# Fitting a helical minibinder to a Cys-tRNA deacylase

A surface that mixes small hydrophobic side chains with charges, amides and exposed backbone poses a chemical problem: a binder has to cover the nonpolar groups while offering partners to the polar groups it takes from water. An 84-residue minibinder faced such a site on the Cys-tRNA(Pro)/Cys-tRNA(Cys) deacylase from Anaerolineae. All structures and binding effects described here were computed, not measured.

Target sequence: MAKKLNSMRLLEQHQVPYEAITYGEPDAFHDAQEVADIIGVPVSMVYKTLVVMPADNGKPCLALIAADRSLDLKRLAAVMGVKKAAMASHKEAEQQTGLKVGGISALALTHKNWAVYLDQPAVEEEHILVSAGQRGIQLRVPTTALIQIVKAKVADISTE

Starting binder: QSSEALIELARVALKLWRENNESLYSVVEYYYNRGKYKKALRQIALFAKLLPGEEYKAVHEEVRRRASELGLDLDDFASDDDLR

Modelled complex:
């Protein structure tokens, strides 16, 4: 029996039904658009988790945006209440999270108590896909439940 | 369900949730500002089913009381199956 991930335990603790979708191996990287193609879902349903560093040496935050969108750092910085923010490099994101890029998940990072920002188009989806916290596994979760479990703030933080 | 009753309940719910749950407030505000009052109320109904515990009991009871005064039932906007 495959070992249950901490993200899955968290959802089960809240009695949230979810679907775990294995799309690849833990040692293989796929970007979020490739993940959508492999699974066979619209790119608008797959949400990438980006680690963002405020310029004032504050705590990182997480930004969740659809696979086909780009983060708007200026809008995000405004919502964060900071003058400037930058995306973490892949190395820095892995150092800060203890997770591999392509496997970063807000559901695996609740113990960090970082702010989580969810791009507003997500609320129009009954379910979205996010990483399980390990490359090769996506979780299809109810959007409302995800927002409340990770304490996401919904905001306009992306561009096409 | 009349447009006026939906708008008023959504407005009341937005005010009640502003200082009680920032995440839910941000979702309700998103729909409210776009005139999508049924969708705003649906999110409140779903939240009530997700977190049935004591923490928000008084706020949920007040929203349901105000809904009843307006001839509305919060359970009409979501069912137990909607989080599946």
């Amino acid at each position: 029996m495959a070992k249950k991930l901490n993200s899955m335990r968290l959802l089960e603790q809240h009695q949230v039904p979810y679907e775990a979708i294995t799309y690849g191996e833990p040692d293989a990287f796929h970007d979020a658009q490739e993940v959508a193609d492999i699974i066979g879902v619209p790119v608008s349903m797959v949400y990438k988790t980006l680690v963002v560093m405020p310029a004032d040496n504050g705590k990182p935050c997480l930004a969740l945006i659809a696979a086909d969108r780009s983060l708007d750092l200026k809008r995000l910085a405004a919502v964060m209440g900071v003058k400037k923010a930058a995306m973490a490099s892949h190395k820095e994101a892995e150092q800060q999270t203890g997770l591999k890029v392509g496997g970063i998940s807000a559901l695996a990072l609740t113990h960090k108590n970082w702010a989580v920002y969810l791009d507003q188009p997500a609320v129009e989806e009954e379910h979205i896909l996010v990483s399980a916290g390990q490359r090769g596994i996506q979780l299809r979760v109810p959007t409302t439940a995800l927002i409340q479990i990770v304490k996401a703030k919904v905001a306009d933080i992306s561009t096409e | 369900q009349s447009s006026e009753a939906l708008i008023e309940l959504a407005r009341v719910a937005l005010k009640l949730w502003r200082e009680n749950n920032e995440s839910l407030y941000s979702v309700v505000e998103y729909y409210y500002n776009r005139g999508k009052y049924k969708k705003a109320l649906r999110q409140i109904a779903l939240f009530a089913k997700l977190l049935p515990g004591e923490e928000y009991k008084a706020v949920h009871e007040e929203v349901r009381r105000r809904a009843s005064e307006l001839g509305l039932d919060l359970d009409d906007f979501a069912s137990d199956d909607d989080l599946r």

Each trial made substitutions in the parent sequence, the best design up to that point, and was compared with it.

## The hydrophobic faces of helices 2 and 3

Trial 1 made L24V+L50S. Binder L24 only grazed target Q148, while L50, on helix 3, rested against A145 and Q148. Predicted affinity decreased. V24 stayed marginal and S50 kept just a faint contact with Q148, suggesting that serine was too small and polar to replace the leucine.

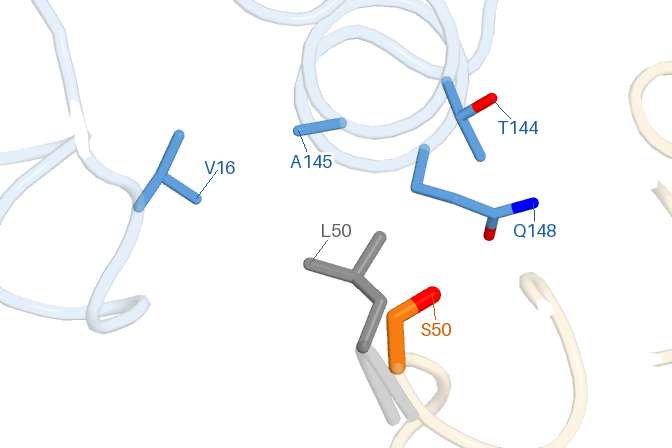
L50S beside target T144, A145 and Q148, with the old side chain gray, the new one orange and target residues blue. Each close-up shows one of several predicted models, with close polar atoms joined by dashes; the text goes by what most predictions agree on, which may be fewer bonds.

Trial 2, V27P+R34E, altered helix 2, where V27 covered target V123 and I147 and R34 hydrogen-bonded to Q120. The result was a large decrease in predicted affinity, with no reliable placement of the binder. Proline may have disrupted the helix, although the charge reversal could also have contributed.

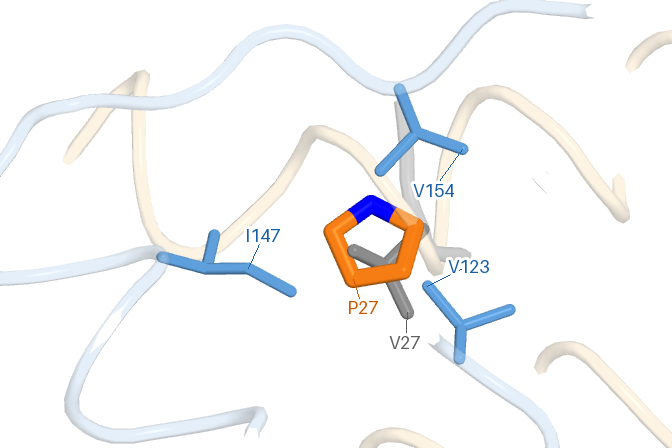
V27P with target V123, I147 and V154.

Trial 3 introduced Y30M+F47Q. Binder Y30 lay against target Q120 and V123 and hydrogen-bonded to E124, while F47 met Q148. Predicted affinity fell sharply. M30 retained only Q120, Q47 still touched Q148, and a salt bridge to target K153 disappeared. Flexible chains probably filled this space less well than the two rings.

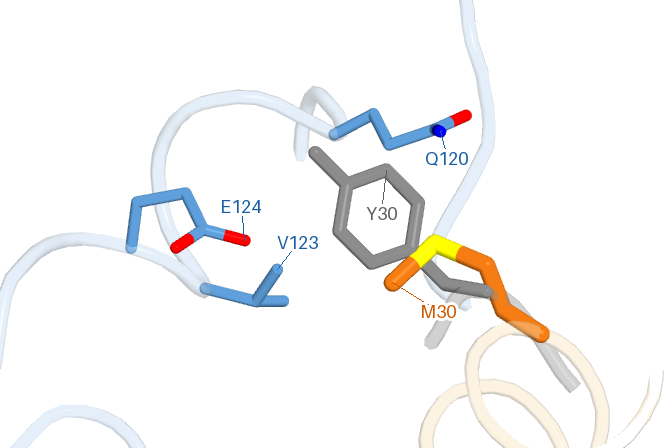
Y30M with target Q120, V123 and E124.

In trial 4, L24F+L50W enlarged the two leucines near target Q148, of which L50 also touched A145. A decrease in predicted affinity followed. F24 found no steady partner, and the binder shifted, with W50 reaching target P17, E126, H127 and P142. Hydrogen bonds to the target backbone at K151 and V154 were lost, as was the K153 salt bridge, so the new contacts apparently did not repay the displacement.

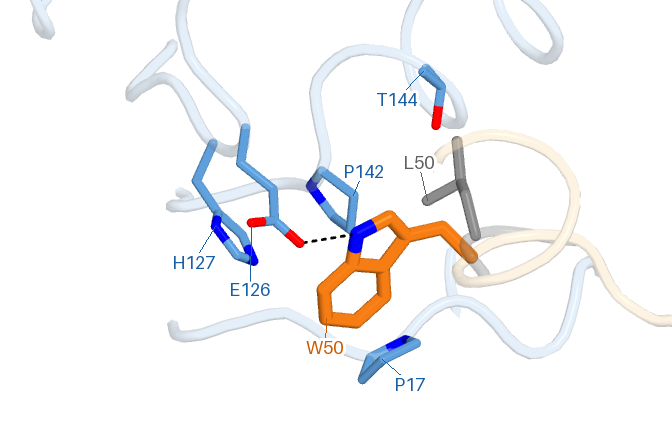
L50W with target P17, E126, H127 and P142.

## Polar contacts around the site

Trial 5 tested E22R+R84A. Binder E22 formed the salt bridge with target K153, and the backbone of R84 hydrogen-bonded to H127. Predicted affinity decreased greatly, and the model gave no dependable complex. Repulsion between arginine and lysine was a plausible cause, but neither substitution was tested alone.

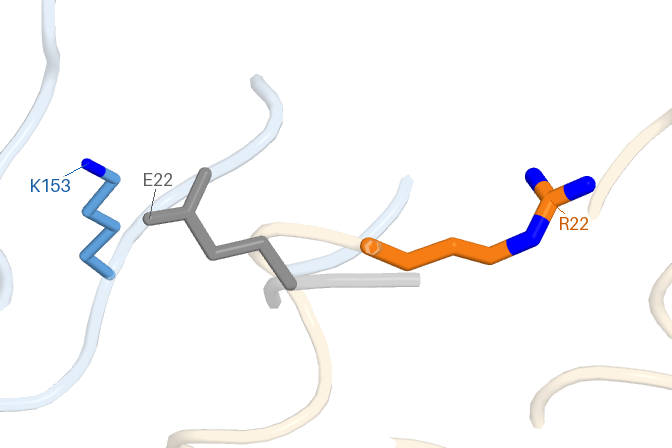
E22R beside target K153.

Trial 6, L24T+Q43T, replaced the leucine that brushed target Q148 and the helix 3 glutamine that hydrogen-bonded to T144. There was a steep drop in predicted affinity, and the binder's position became uncertain. Threonine may have been too short to span the gap that glutamine crossed, and two added β-branched residues may have weakened the helices.

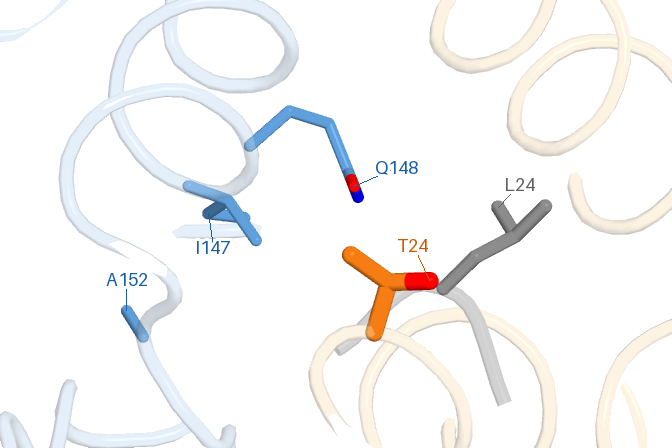
L24T with target I147, Q148 and A152.

## The aromatic positions and their neighbors

Trial 7 made E19D+Y31F. Binder E19 sat in a loop without a steady target contact, while Y31 lay against target V123 and E124 and hydrogen-bonded to the V123 backbone. Predicted affinity increased, and both substitutions entered the parent sequence. D19 remained unengaged, and F31 kept the ring contacts without the hydrogen bond. Binder V27 gained target V154 and L51 gained H14, though L50 left Q148. The hydroxyl may have cost as much to take out of water as its bond returned, but a contribution from D19 could not be excluded.

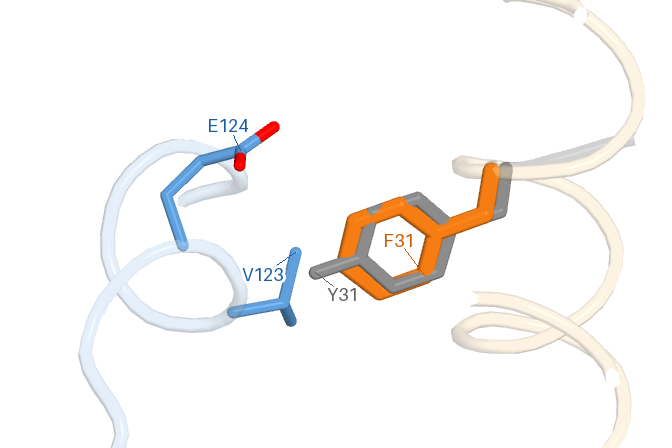
Y31F with target V123 and E124.

Trial 8 introduced S26V+F47L. Binder S26 touched target V154 and hydrogen-bonded to its backbone, and F47 leaned on Q148. Predicted affinity decreased sharply, with no trustworthy binding geometry. A valine side chain could not have made the serine's bond, and leucine may have been a poor substitute for a flat ring.

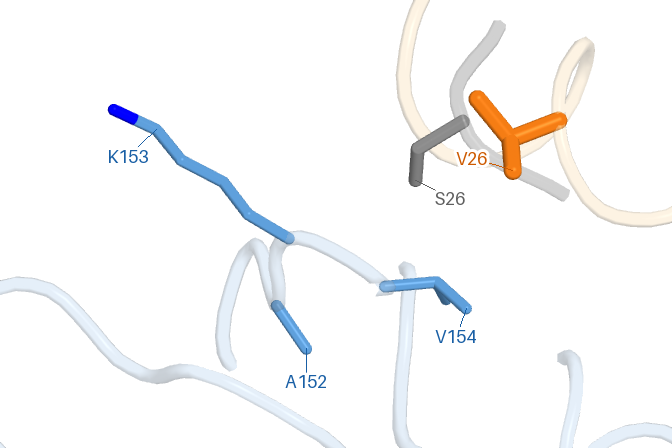
S26V with target A152, K153 and V154.

In trial 9, F31M+F47H replaced the rings facing target V123 and E124 on one side and Q148 on the other. The loss in predicted affinity was large. M31 held only V123, and although H47 added a hydrogen bond to Q148, binder Y30 lost its bond to E124. Binder D82 also came close to the like-charged target E126. The extra bond seemingly could not offset these changes and the reduced hydrophobic surface.

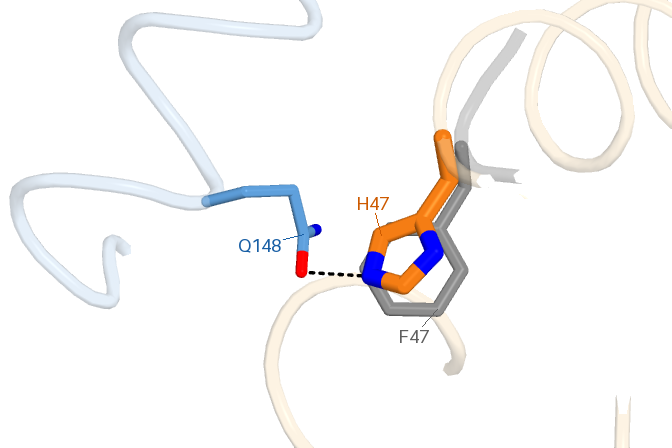
F47H beside target Q148.

Trial 10 tested L24I+L51E. Binder L24 skimmed target Q148, and L51, in the loop after helix 3, touched H14 and Q148. An increase in predicted affinity carried both into the parent sequence. I24 had no steady contact, E51 hydrogen-bonded to Q148, and F47 extended onto target T144 and I147. In exchange, binder N21 lost its bond to Q148, V27 left V123 and F31 left E124. A polar partner for the glutamine and a better-seated F47 may explain the gain, which belonged to the pair.

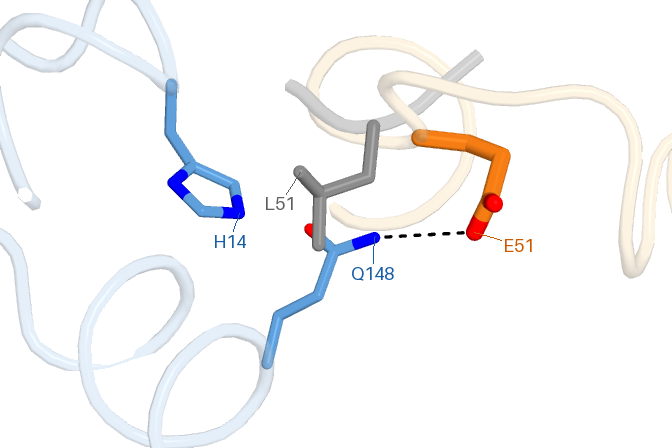
L51E with target H14 and Q148.

## The target's exposed backbone and the binder's periphery

Trial 11 made S23D+Y30H. Binder S23 hydrogen-bonded to the backbone of target K151 and A152, while Y30 spanned Q120, V123 and E124. Predicted affinity dropped greatly, and the binder could not be placed with confidence. Aspartate lacked the serine's hydrogen-bond donor and histidine the tyrosine's reach, so either could have been responsible.

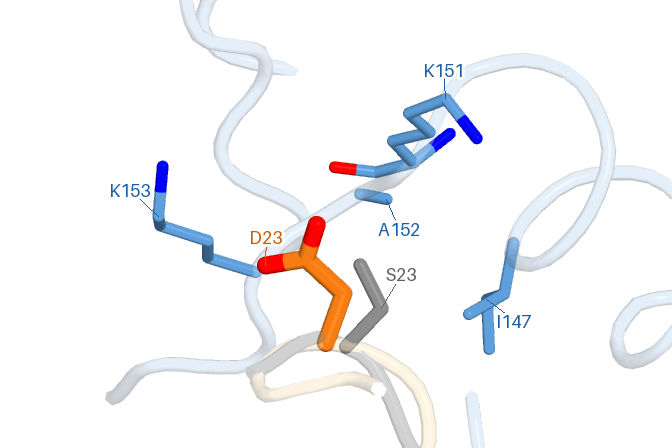
S23D with target I147, K151, A152 and K153.

Trial 12, I7K+P52K, changed a helix 1 residue and a loop residue, neither in steady contact with the target. Predicted affinity was essentially unchanged, and the parent sequence was kept. Binder V27 regained target V123, but neither lysine found a partner, which probably explained the lack of effect.

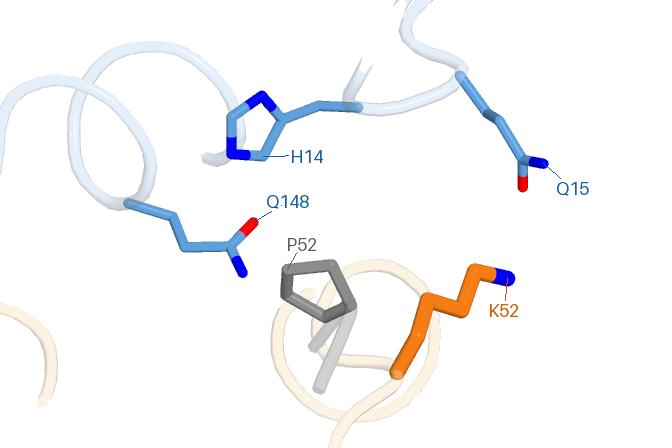
P52K with target H14, Q15 and Q148.

## Salt bridges and nearby rings

Trial 13 introduced R42L+F47A. Binder R42 formed a salt bridge with target E126, and F47 covered T144, I147 and Q148. This brought a large decrease in predicted affinity. L42 made no lasting contact, A47 scarcely reached Q148, and binder S23 lost its bond to K151. Helix 3 had given up both a charge pair and a broad nonpolar contact, and both losses may have mattered.

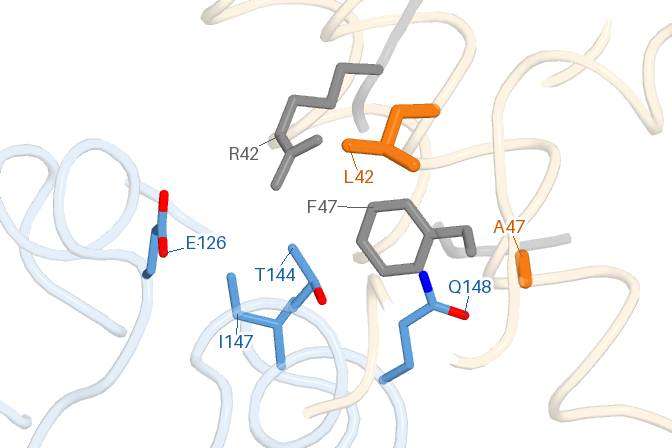
F47A and R42L with target E126, T144, I147 and Q148.

In trial 14, E22D+F31W shortened the partner of target K153 and enlarged the ring on V123. Predicted affinity held about level, so neither substitution was kept. D22 hardly reached K153, W31 touched both V123 and E124, and binder K39 lost its salt bridge to E124. Added ring contact may have balanced the weaker charge pairing, or each effect may have been small.

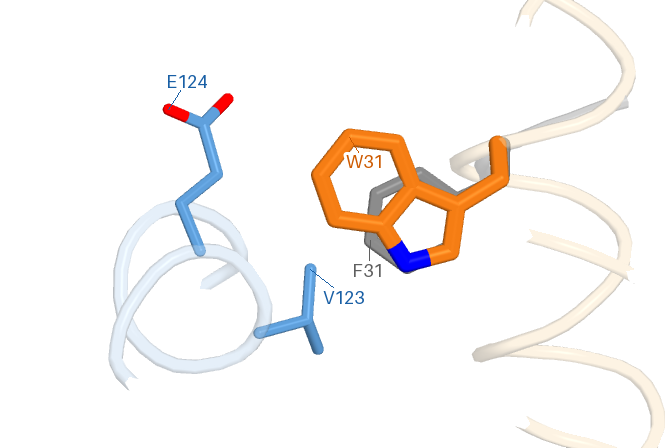
F31W with target V123 and E124.

## Hydroxyl groups along helix 2

Trial 15 tested Y30D+L46I. Binder Y30 contacted target Q120, V123 and E124, and L46 rested on T144. Predicted affinity decreased steeply, leaving no credible model of the complex. Aspartate would have put a negative charge near E124 in place of a ring. All three replacements of Y30 accompanied large losses, suggesting that tyrosine mattered, although each came with a second substitution.

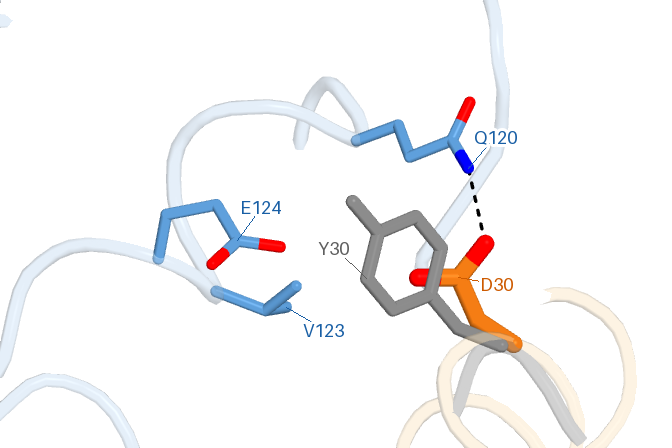
Y30D with target Q120, V123 and E124.

Trial 16 made S23E+L83M. Binder S23 bonded to the backbone of target K151 and A152, while L83 lightly brushed P17, H127 and P142. Predicted affinity fell far below that of the parent sequence. E23 touched K151 and A152 without hydrogen bonds, and M83 only grazed E126. Binder V27 and F47 both lost target I147, and F47 also lost T144. As with aspartate, a carboxylate seemed unable to stand in for the small hydroxyl donor.

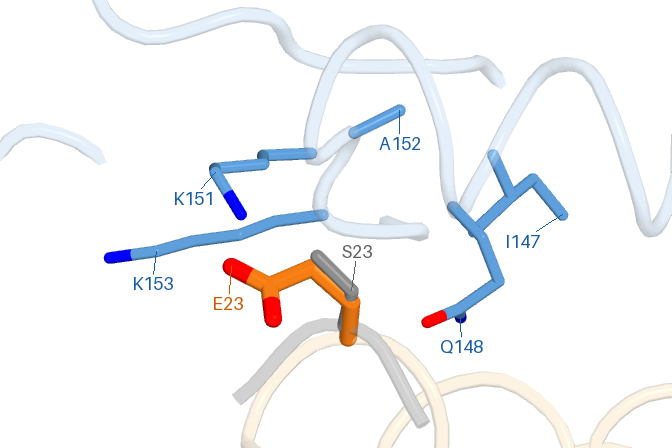
S23E with target I147, K151, A152 and K153.

## The whole interface

The best design came from trial 10 and carried E19D+L24I+Y31F+L51E. Its predicted affinity was far higher than that of the starting binder, and its interface was modelled with confidence.

Final binder: QSSEALIELARVALKLWRDNNESIYSVVEYFYNRGKYKKALRQIALFAKLEPGEEYKAVHEEVRRRASELGLDLDDFASDDDLR

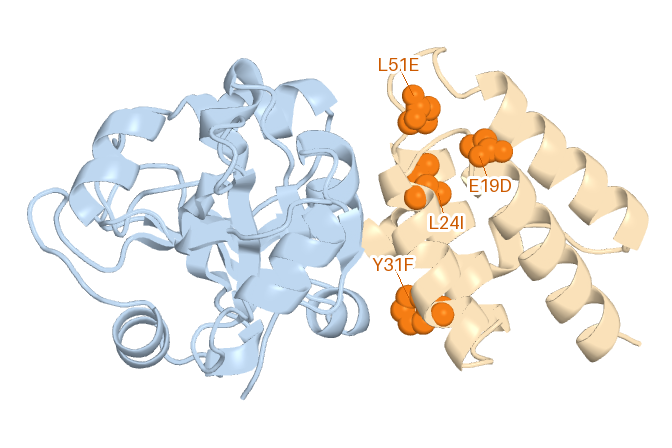
The final complex, with the target pale blue, the binder pale orange and side chains that differ from the start as orange spheres.

Because substitutions came in pairs, preferences at single positions remained inferences. The predictions favored a hydrophobic center, with binder V27 on target I147 and V154, F31 on V123, F47 across T144, I147 and Q148, and leucines 46 and 50 around T144 and A145. They also favored tyrosine at position 30, bonding to target E124, and small serine donors at 23 and 26 for the target backbone.

Around this center, the preferred design matched binder E22 to target K153, K36 and K39 to E124, and R42 to E126, while binder R34, Q43 and E51 hydrogen-bonded to target Q120, T144 and Q148, respectively. The predictions argued against acidic residues at 23, proline in helix 2, reversed charges at the rim, much smaller or larger residues at 50, and giving up Y30 or F47.